The target was a BrnT family toxin from Pseudomonadota.

Target sequence: MELEYDHDKDVRNLAKHGVSLAEASRLESDTLLAWEDRRKHYGEPRMAGLALMNDRLYSVVHVERGARRRIISLRKANRREVNRYASEN

Starting nanobody binder, numbered sequentially along the chain: EVQLLESGGGEVQPGGSLRLSCAASGFTVSDYWMSWYRQAPGKQREWVSVILISGITSYAESVKGRFTISRDNAKNTLYLQMSSLRAEDTAVYYCARVSLEGDYGTPDSWGQGTLVTVKP

The predicted pose of the binder on its target:
């Protein structure tokens, strides 16, 4: 799986959440819990997911493009997301 | 009362191996995410490894391929098998239970730690 991201979105994500989208390469793929993100119409399917980086759960939004995954946003998971993840893992 | 008791630390040469144990009481280890952390002198405590309820494991990049986390549910015990030890692995190692009620899945209980010294 090859990761990509938009540089301007990376700058905004870092400013807003304190984490670079490049850090998504450190997410442990075997820990990923993902679902389709239906909060807005995006023109192509967007996936929301929860995965570990170290001992910390992160929320990631991405688009699958064949063998590539485009990272849209990345941030630490909130309490509700941690609780959801723990109920399944 | 939740208790975690680490053991198995000691002095080893570079390239050596140790197995750390963490005996848990007051809860069932398989019902929680369980982690190992370590703290070298003068440094912040850092994450080493986690095992999820499902049995999925994850490791810090600095220990991948050298350390293995596991648990024995019959003994209610968490393990860290360490091999190919290096001087930079010298630290006090802590067993931790990860809170299922926390916003970030952070540890809510810690052991007292067990010292691992890798002599240069």
């Amino acid at each position: 799986m090859e990761l990509e991201y938009d540089h301007d979105k990376d700058v905004r994500n870092l400013a807003k959440h304190g984490v670079s989208l490049a850090e998504a390469s450190r997410l442990e793929s075997d820990t990923l819990l993902a679902w389709e993100d239906r909060r807005k119409h995006y023109g192509e399917p967007r996936m929301a997911g929860l995965a570990l980086m170290n001992d910390r759960l992160y929320s990631v939004v991405h688009v699958e493009r064949g063998a590539r995954r485009r990272i849209i946003s990345l941030r630490k998971a909130n309490r509700r997301e941690v609780n959801r993840y723990a109920s399944e893992n | 009362e939740v208790q975690l008791l680490e053991s198995g630390g000691g002095e080893v040469q570079p390239g050596g191996s140790l197995r750390l144990s963490c005996a848990a009481s007051g809860f069932t280890v398989s019902d929680y995410w369980m982690s190992w952390y370590r703290q070298a002198p003068g440094k912040q405590r850092e994450w080493v490894s986690v095992i999820l309820i499902s049995g999925i494991t994850s490791y810090a990049e600095s220990v991948k391929g050298r350390f293995t986390i596991s648990r024995d549910n019959a003994k209610n015990t968490l393990y860290l098998q360490m091999s190919s030890l290096r001087a930079e692995d010298t630290a006090v190692y802590y067993c931790a239970r990860v809170s299922l009620e926390g916003d970030y899945g952070t540890p809510d209980s810690w052991g007292q730690g067990t010292l691992v010294t890798v002599k240069p």

All structures and outcomes here were computed by prediction, and none was measured in an experiment.

The first variant, D103S/P107A, ranked level with the starting design. Neither of these positions in the binder's CDR3 loop held a steady contact with the target before or after the swaps. The backbone of binder Tyr104 gained a hydrogen bond to target Arg56, without evident benefit, and the start remained the incumbent.

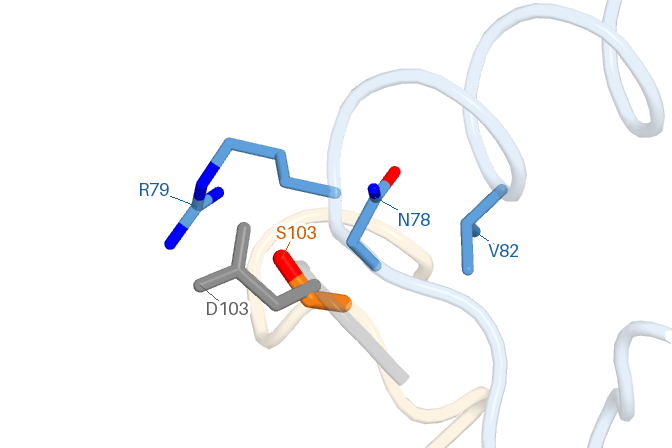
D103S near target Asn78, Arg79 and Val82, with the old side chain in gray, the new one in orange and target residues in blue. Only one of the repeated predictions is pictured each time, with dashes for its possible hydrogen bonds; the text follows the consensus of the predictions, so the two can differ.

With L52S/I53T in CDR2, predicted affinity fell sharply. Binder Leu52 had rested against target Leu52 and Asn89, while binder Ile53 had touched Asn89 and shared a main-chain hydrogen bond with it. The variant could not be placed reliably on the target. Smaller, polar side chains probably gave up useful packing, though the effects of the two swaps could not be separated.

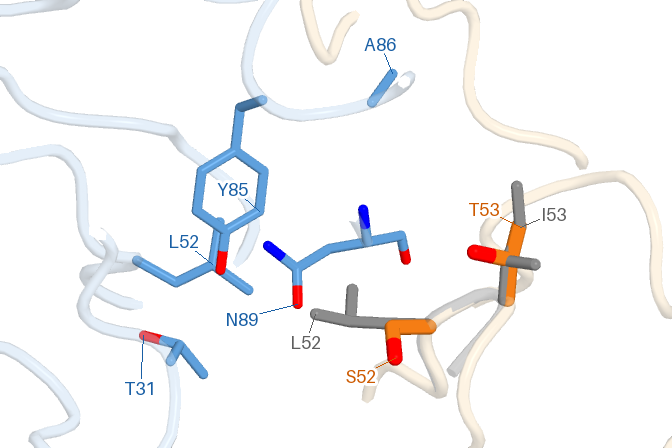
L52S/I53T overlaid on the incumbent's pose, with target Thr31, Leu52, Tyr85, Ala86 and Asn89.

W33A/V50E ranked far lower than the incumbent. Trp33, in the binder's CDR1, had lain against target Tyr85 and Ala86 in a helix and against Asn89 beyond it, also hydrogen bonding to the Asn89 backbone. Binder Val50, in CDR2, had only grazed target Leu52 and Asn54. No dependable pose emerged. Removing the broad indole ring, placing a charge beside a hydrophobic residue, or both could have been responsible.

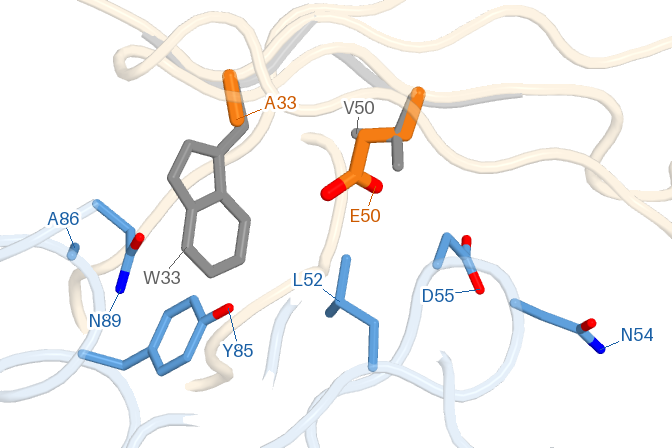
W33A/V50E overlaid on the incumbent's pose, with target Leu52, Asn54, Asp55, Tyr85, Ala86 and Asn89.

L52T/D103Q underperformed heavily in silico, and its position on the target was uncertain. Threonine is shorter and more polar than leucine, so it may have failed to reproduce the packing of binder Leu52 against target Leu52 and Asn89. Binder Asp103 had no stable contact to lose, although that did not rule out an effect from its swap.

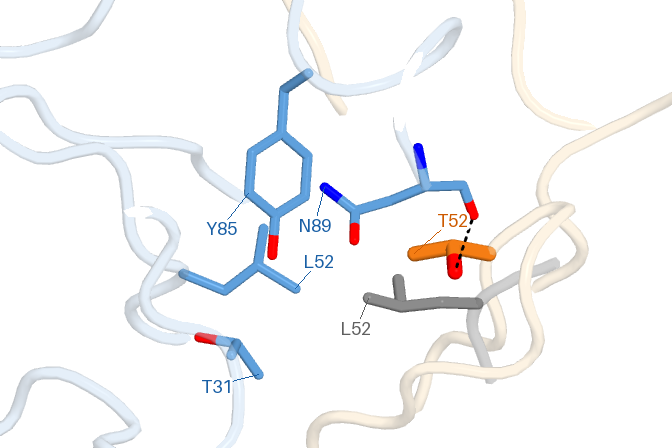
L52T beside target Thr31, Leu52, Tyr85 and Asn89.

Predicted affinity was much lower for L52Q/G102S, which gave no trustworthy complex. Glutamine has the reach that serine and threonine lack, but it would bring a polar amide to the spot where the binder had met the target's strand residue Leu52. Binder Gly102 had made no lasting contact, though replacing it might have altered the shape of CDR3.

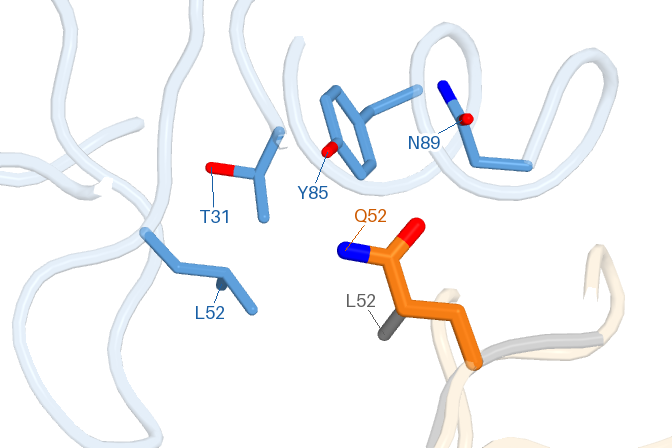
L52Q superimposed on the incumbent's pose, with target Thr31, Leu52, Tyr85 and Asn89.

The CDR2 pair V50G/S54N was computed to be strongly unfavorable. Binder Ser54 had formed a main-chain hydrogen bond with target Asn89, whereas binder Val50 had made only glancing contact. Glycine may have loosened the base of CDR2, and asparagine may have disturbed the turn beside Asn89. Without a reliable pose, neither idea could be checked.

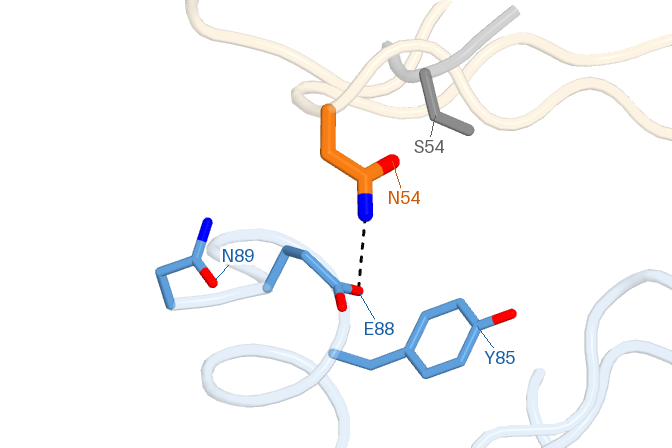
S54N near target Tyr85, Glu88 and Asn89.

For W33Y/D103E, predicted affinity fell steeply, and the binder found no well-defined placement. The swap at binder position 103 preserved the charge of a residue without steady contacts. Tyrosine kept position 33 aromatic but changed the ring's size and hydrogen-bonding geometry, which plausibly made it a poorer match for target Tyr85, Ala86 and Asn89.

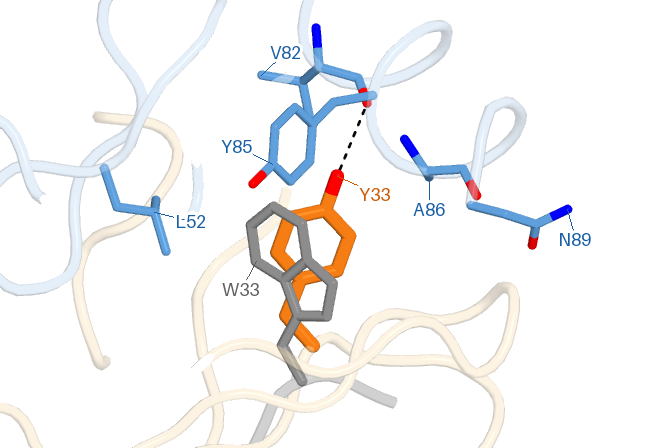
W33Y with target Leu52, Val82, Tyr85, Ala86 and Asn89.

L52Y/E101R ranked far below the incumbent and yielded no credible pose. A tyrosine ring may have been too bulky for the space between target Leu52 and Asn89, while the other swap reversed the charge of binder Glu101, a CDR3 residue with no regular partner. Small, polar and aromatic replacements for binder Leu52 had now all fared poorly, though always alongside a second swap.

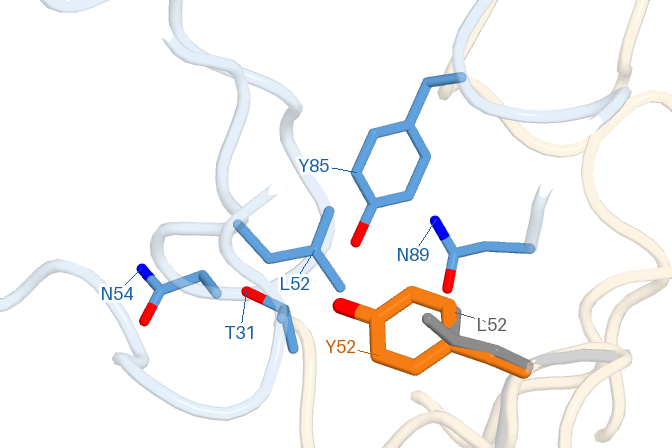
L52Y overlaid on the incumbent's pose, with target Thr31, Leu52, Asn54, Tyr85 and Asn89.

S54Q, made alone, lowered predicted affinity. The complex became too uncertain to show whether the main-chain hydrogen bond from binder position 54 to target Asn89 survived. Because that bond did not involve the side chain, the likely inference was that serine suited the local space or loop shape better than the longer glutamine.

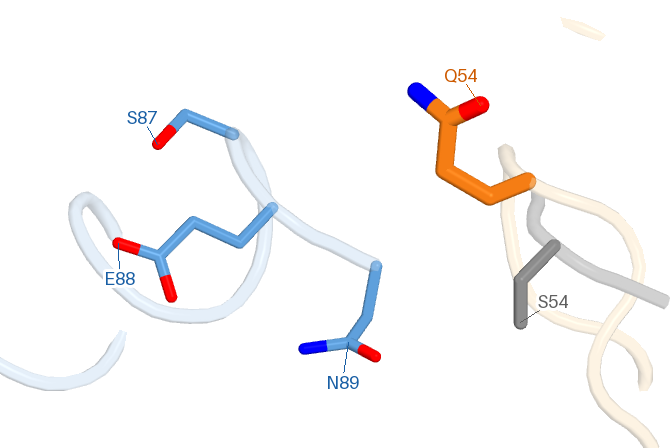
S54Q beside target Ser87, Glu88 and Asn89.

D103S/Y104Q outperformed the incumbent in silico. Binder Tyr104 had leaned against target Arg56, and Gln104 hydrogen bonded to it, a natural role for an amide beside a charged loop. Binder Ser103 brushed target Arg79 and Val82. Elsewhere, binder Ser54 added a hydrogen bond to target Asn89, and binder Leu100 met target Ala86. The neutral result for D103S/P107A hinted that Gln104 mattered more, but no variant isolated it. Both swaps were carried forward in the new incumbent.

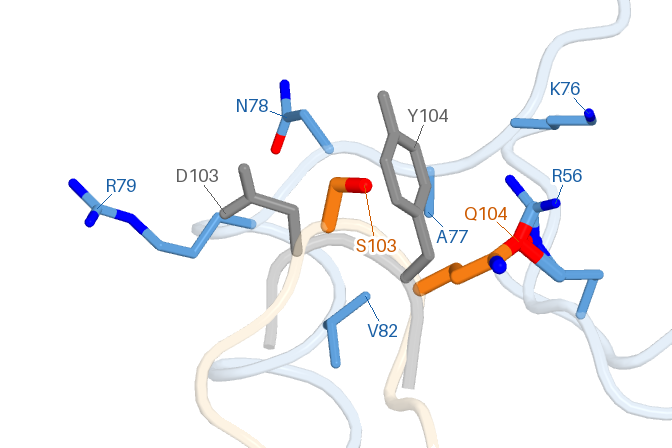
D103S/Y104Q with target Arg56, Lys76, Ala77, Asn78, Arg79 and Val82.

S54M ranked far lower than this incumbent. Binder Ser54 had been nestled against target Asn89, with hydrogen bonding beyond the main-chain link, and the methionine variant could not be positioned with confidence. As with glutamine, a long side chain appeared ill suited here, and methionine also lacks serine's hydroxyl.

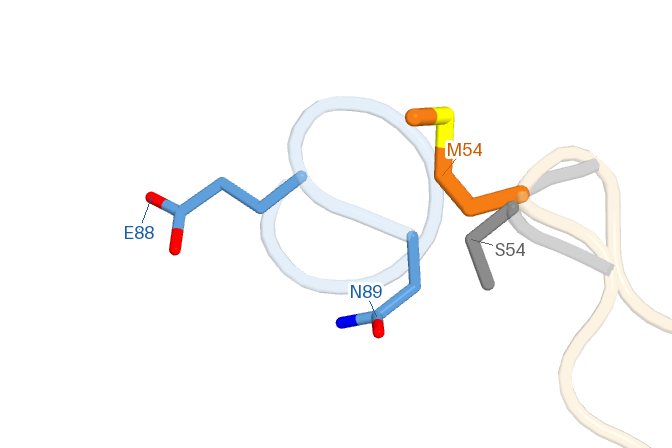
S54M next to target Glu88 and Asn89.

W33L/E101W brought a large fall in predicted affinity and left the pose unresolved. Leucine is hydrophobic, but it has neither the flat face that binder Trp33 had presented to target Tyr85 and Ala86 nor a side-chain donor for the Asn89 backbone. The bulky tryptophan at binder position 101, where there had been no steady contact, may also have contributed.

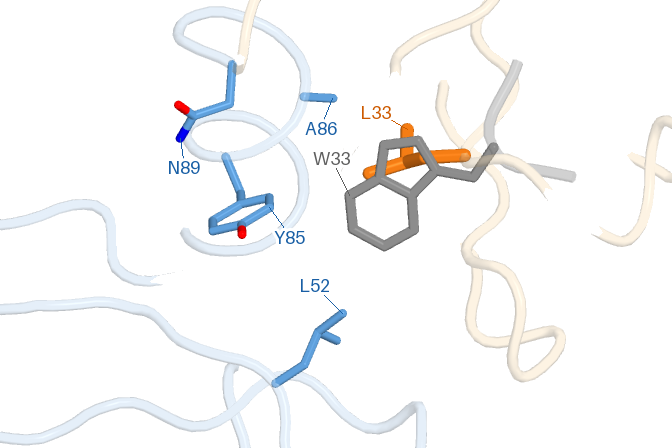
W33L with target Leu52, Tyr85, Ala86 and Asn89.

With S99T/S103G, predicted affinity rose sharply. Binder Gly103 formed a main-chain hydrogen bond with target Leu57, a strand residue, in place of serine's faint contacts. Its neighbors engaged too: the backbone of binder Gly102 bonded to target Arg56, binder Gln104 bonded to target Asp55, and binder Gly105 paired backbones with Asp55. Binder Leu52 lost its packing against target Tyr85, as did binder Leu100 against target Ala86.

Glycine's flexibility may have let CDR3 settle along the target's main chain. Binder Thr99, like the serine before it, had no consistent contact, but it could have helped shape the loop, so the credit belonged to the pair. This variant became the incumbent.

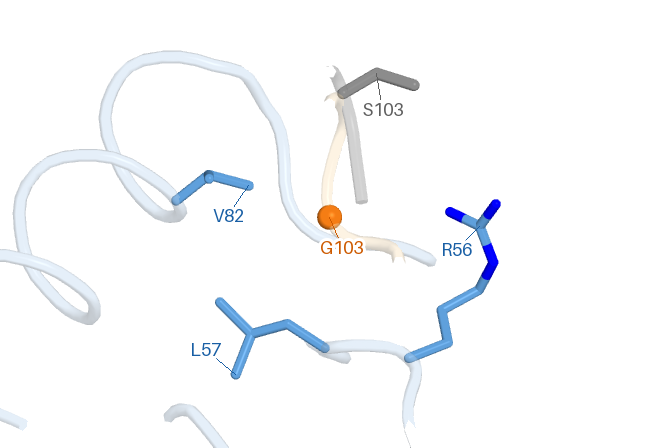
S103G with target Arg56, Leu57 and Val82, the previous binder overlaid on the new pose.

G105L ranked higher than the incumbent. Binder Leu105 kept the main-chain hydrogen bond to target Asp55 and added packing against that residue, probably filling space that glycine had left open. New packing also joined binder Trp33 to target Asn89, binder Lys64 to target Glu28, and binder Leu100 to target Leu57, while Trp33 lost contact with target Leu52. The swap was carried forward.

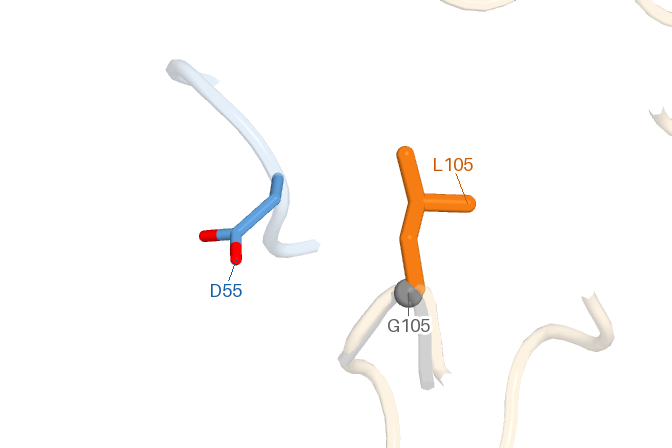
G105L beside target Asp55.

G103R was computed to be highly unfavorable. Binder Arg103 retained the main-chain bond to target Leu57, reached target Lys76 and Ala77, and hydrogen bonded to the Ala77 backbone. However, binder Gly102 lost its bond to target Arg56, binder Lys64 no longer lay against target Glu28, and binder Glu61 came close to the like charge of Glu28. Accommodating a long, positive side chain near Lys76 may have shifted the binder at a cost greater than the new contacts repaid.

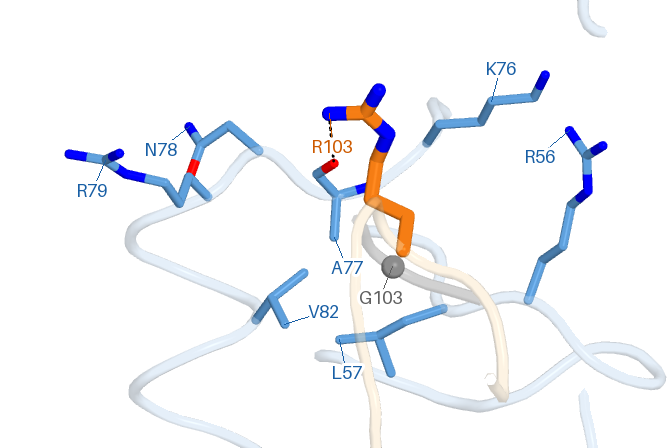
G103R among target Arg56, Leu57, Lys76, Ala77, Asn78, Arg79 and Val82.

V50M/L105Y underperformed by a wide margin in silico. Binder Met50 lost valine's light touch on target Leu52. Binder Tyr105 kept both the packing and the main-chain bond with target Asp55 and extended to target Leu52. In the binder's framework, Trp47 lost its packing against target Asp55, and Lys64 against target Glu28. The larger side chains may have crowded this area, but the modest contact changes did not fully explain so large a drop.

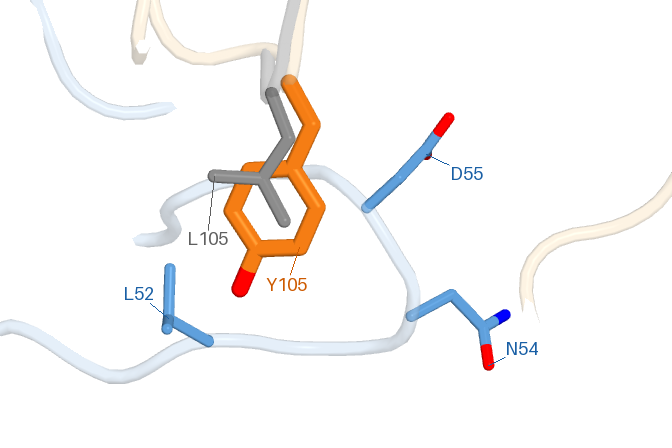
L105Y with target Leu52, Asn54 and Asp55.

Predicted affinity was lower for S54Q/Q104H. Binder Gln54 still touched target Asn89, and binder His104 still touched target Asp55 and Arg56, but both positions lost their hydrogen bonds. Packing against target Glu28 passed from binder Lys64 to binder Ser58. Contact alone seemed an inadequate substitute for hydrogen bonding at these polar sites. Since S54Q had already been unfavorable by itself, the effect of histidine remained unclear.

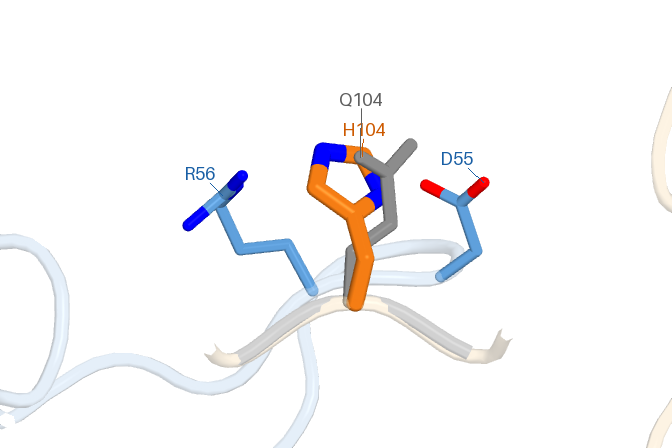
Q104H beside target Asp55 and Arg56.

G102Y left predicted affinity essentially unchanged. Binder Tyr102 made the same backbone hydrogen bond to target Arg56 as glycine had, and its ring added no steady contact. The position apparently had room for a large side chain but gained nothing from this one, so the incumbent was retained.

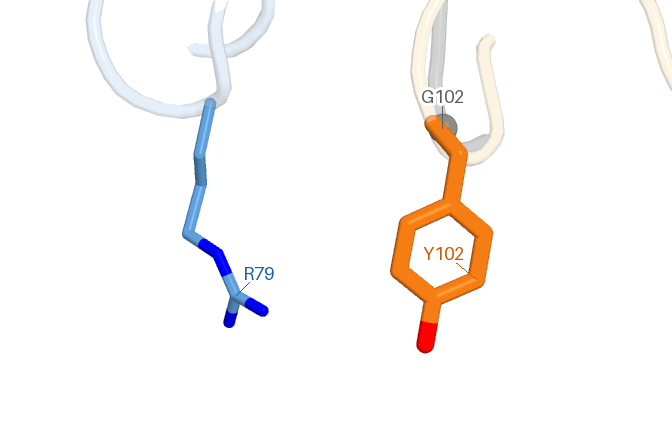
G102Y near target Arg79.

The best design overall carried S99T/D103G/Y104Q/G105L relative to the start, all in CDR3. It ranked far higher than the starting design, and its interface was predicted with confidence.

Final sequence: EVQLLESGGGEVQPGGSLRLSCAASGFTVSDYWMSWYRQAPGKQREWVSVILISGITSYAESVKGRFTISRDNAKNTLYLQMSSLRAEDTAVYYCARVTLEGGQLTPDSWGQGTLVTVKP

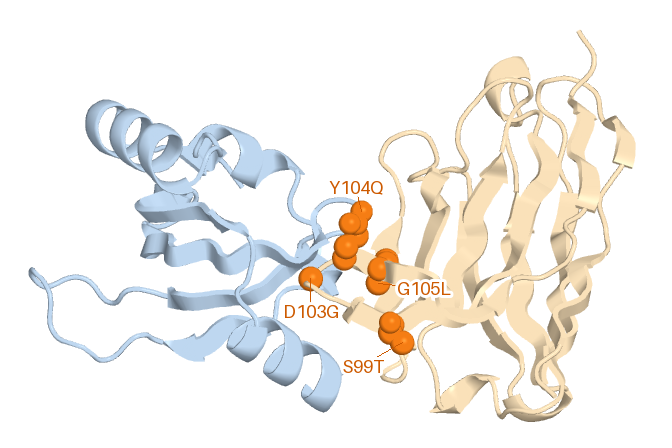
The final complex, with the target in pale blue, the binder in pale orange and the side chains that differ from the start as orange spheres.

Taken together, the predictions favored a binder that held both the target's end, around Tyr85 and Asn89, and its loop and strand from Asn54 to Leu57. At the first site they favored tryptophan at binder position 33 for its broad ring and hydrogen bond, leucine at 52 for medium-sized hydrophobic packing, and a small serine at 54, with the backbones of 53 and 54 bonded to target Asn89. The evidence for Ser54 included single swaps, whereas that for Trp33, Leu52 and the nearby Val50 came only from pairs.

At the second site, they favored a CDR3 that lay backbone to backbone with the target. That meant glycine at binder position 103, introduced together with Thr99, a glutamine at 104 to hydrogen bond with target Asp55 and Arg56, and a leucine at 105 to cover Asp55. Binder position 102 worked through its backbone and accepted either glycine or tyrosine. Supporting contacts ran from binder Leu100 to target Leu57 and Val82, from binder Trp47 to target Asn54 and Asp55, and from binder Lys64 through a salt bridge to target Glu28. The predictions argued against longer side chains at binder position 54, arginine at 103, the bulky combination of Met50 and Tyr105, and replacing Trp33 or Leu52.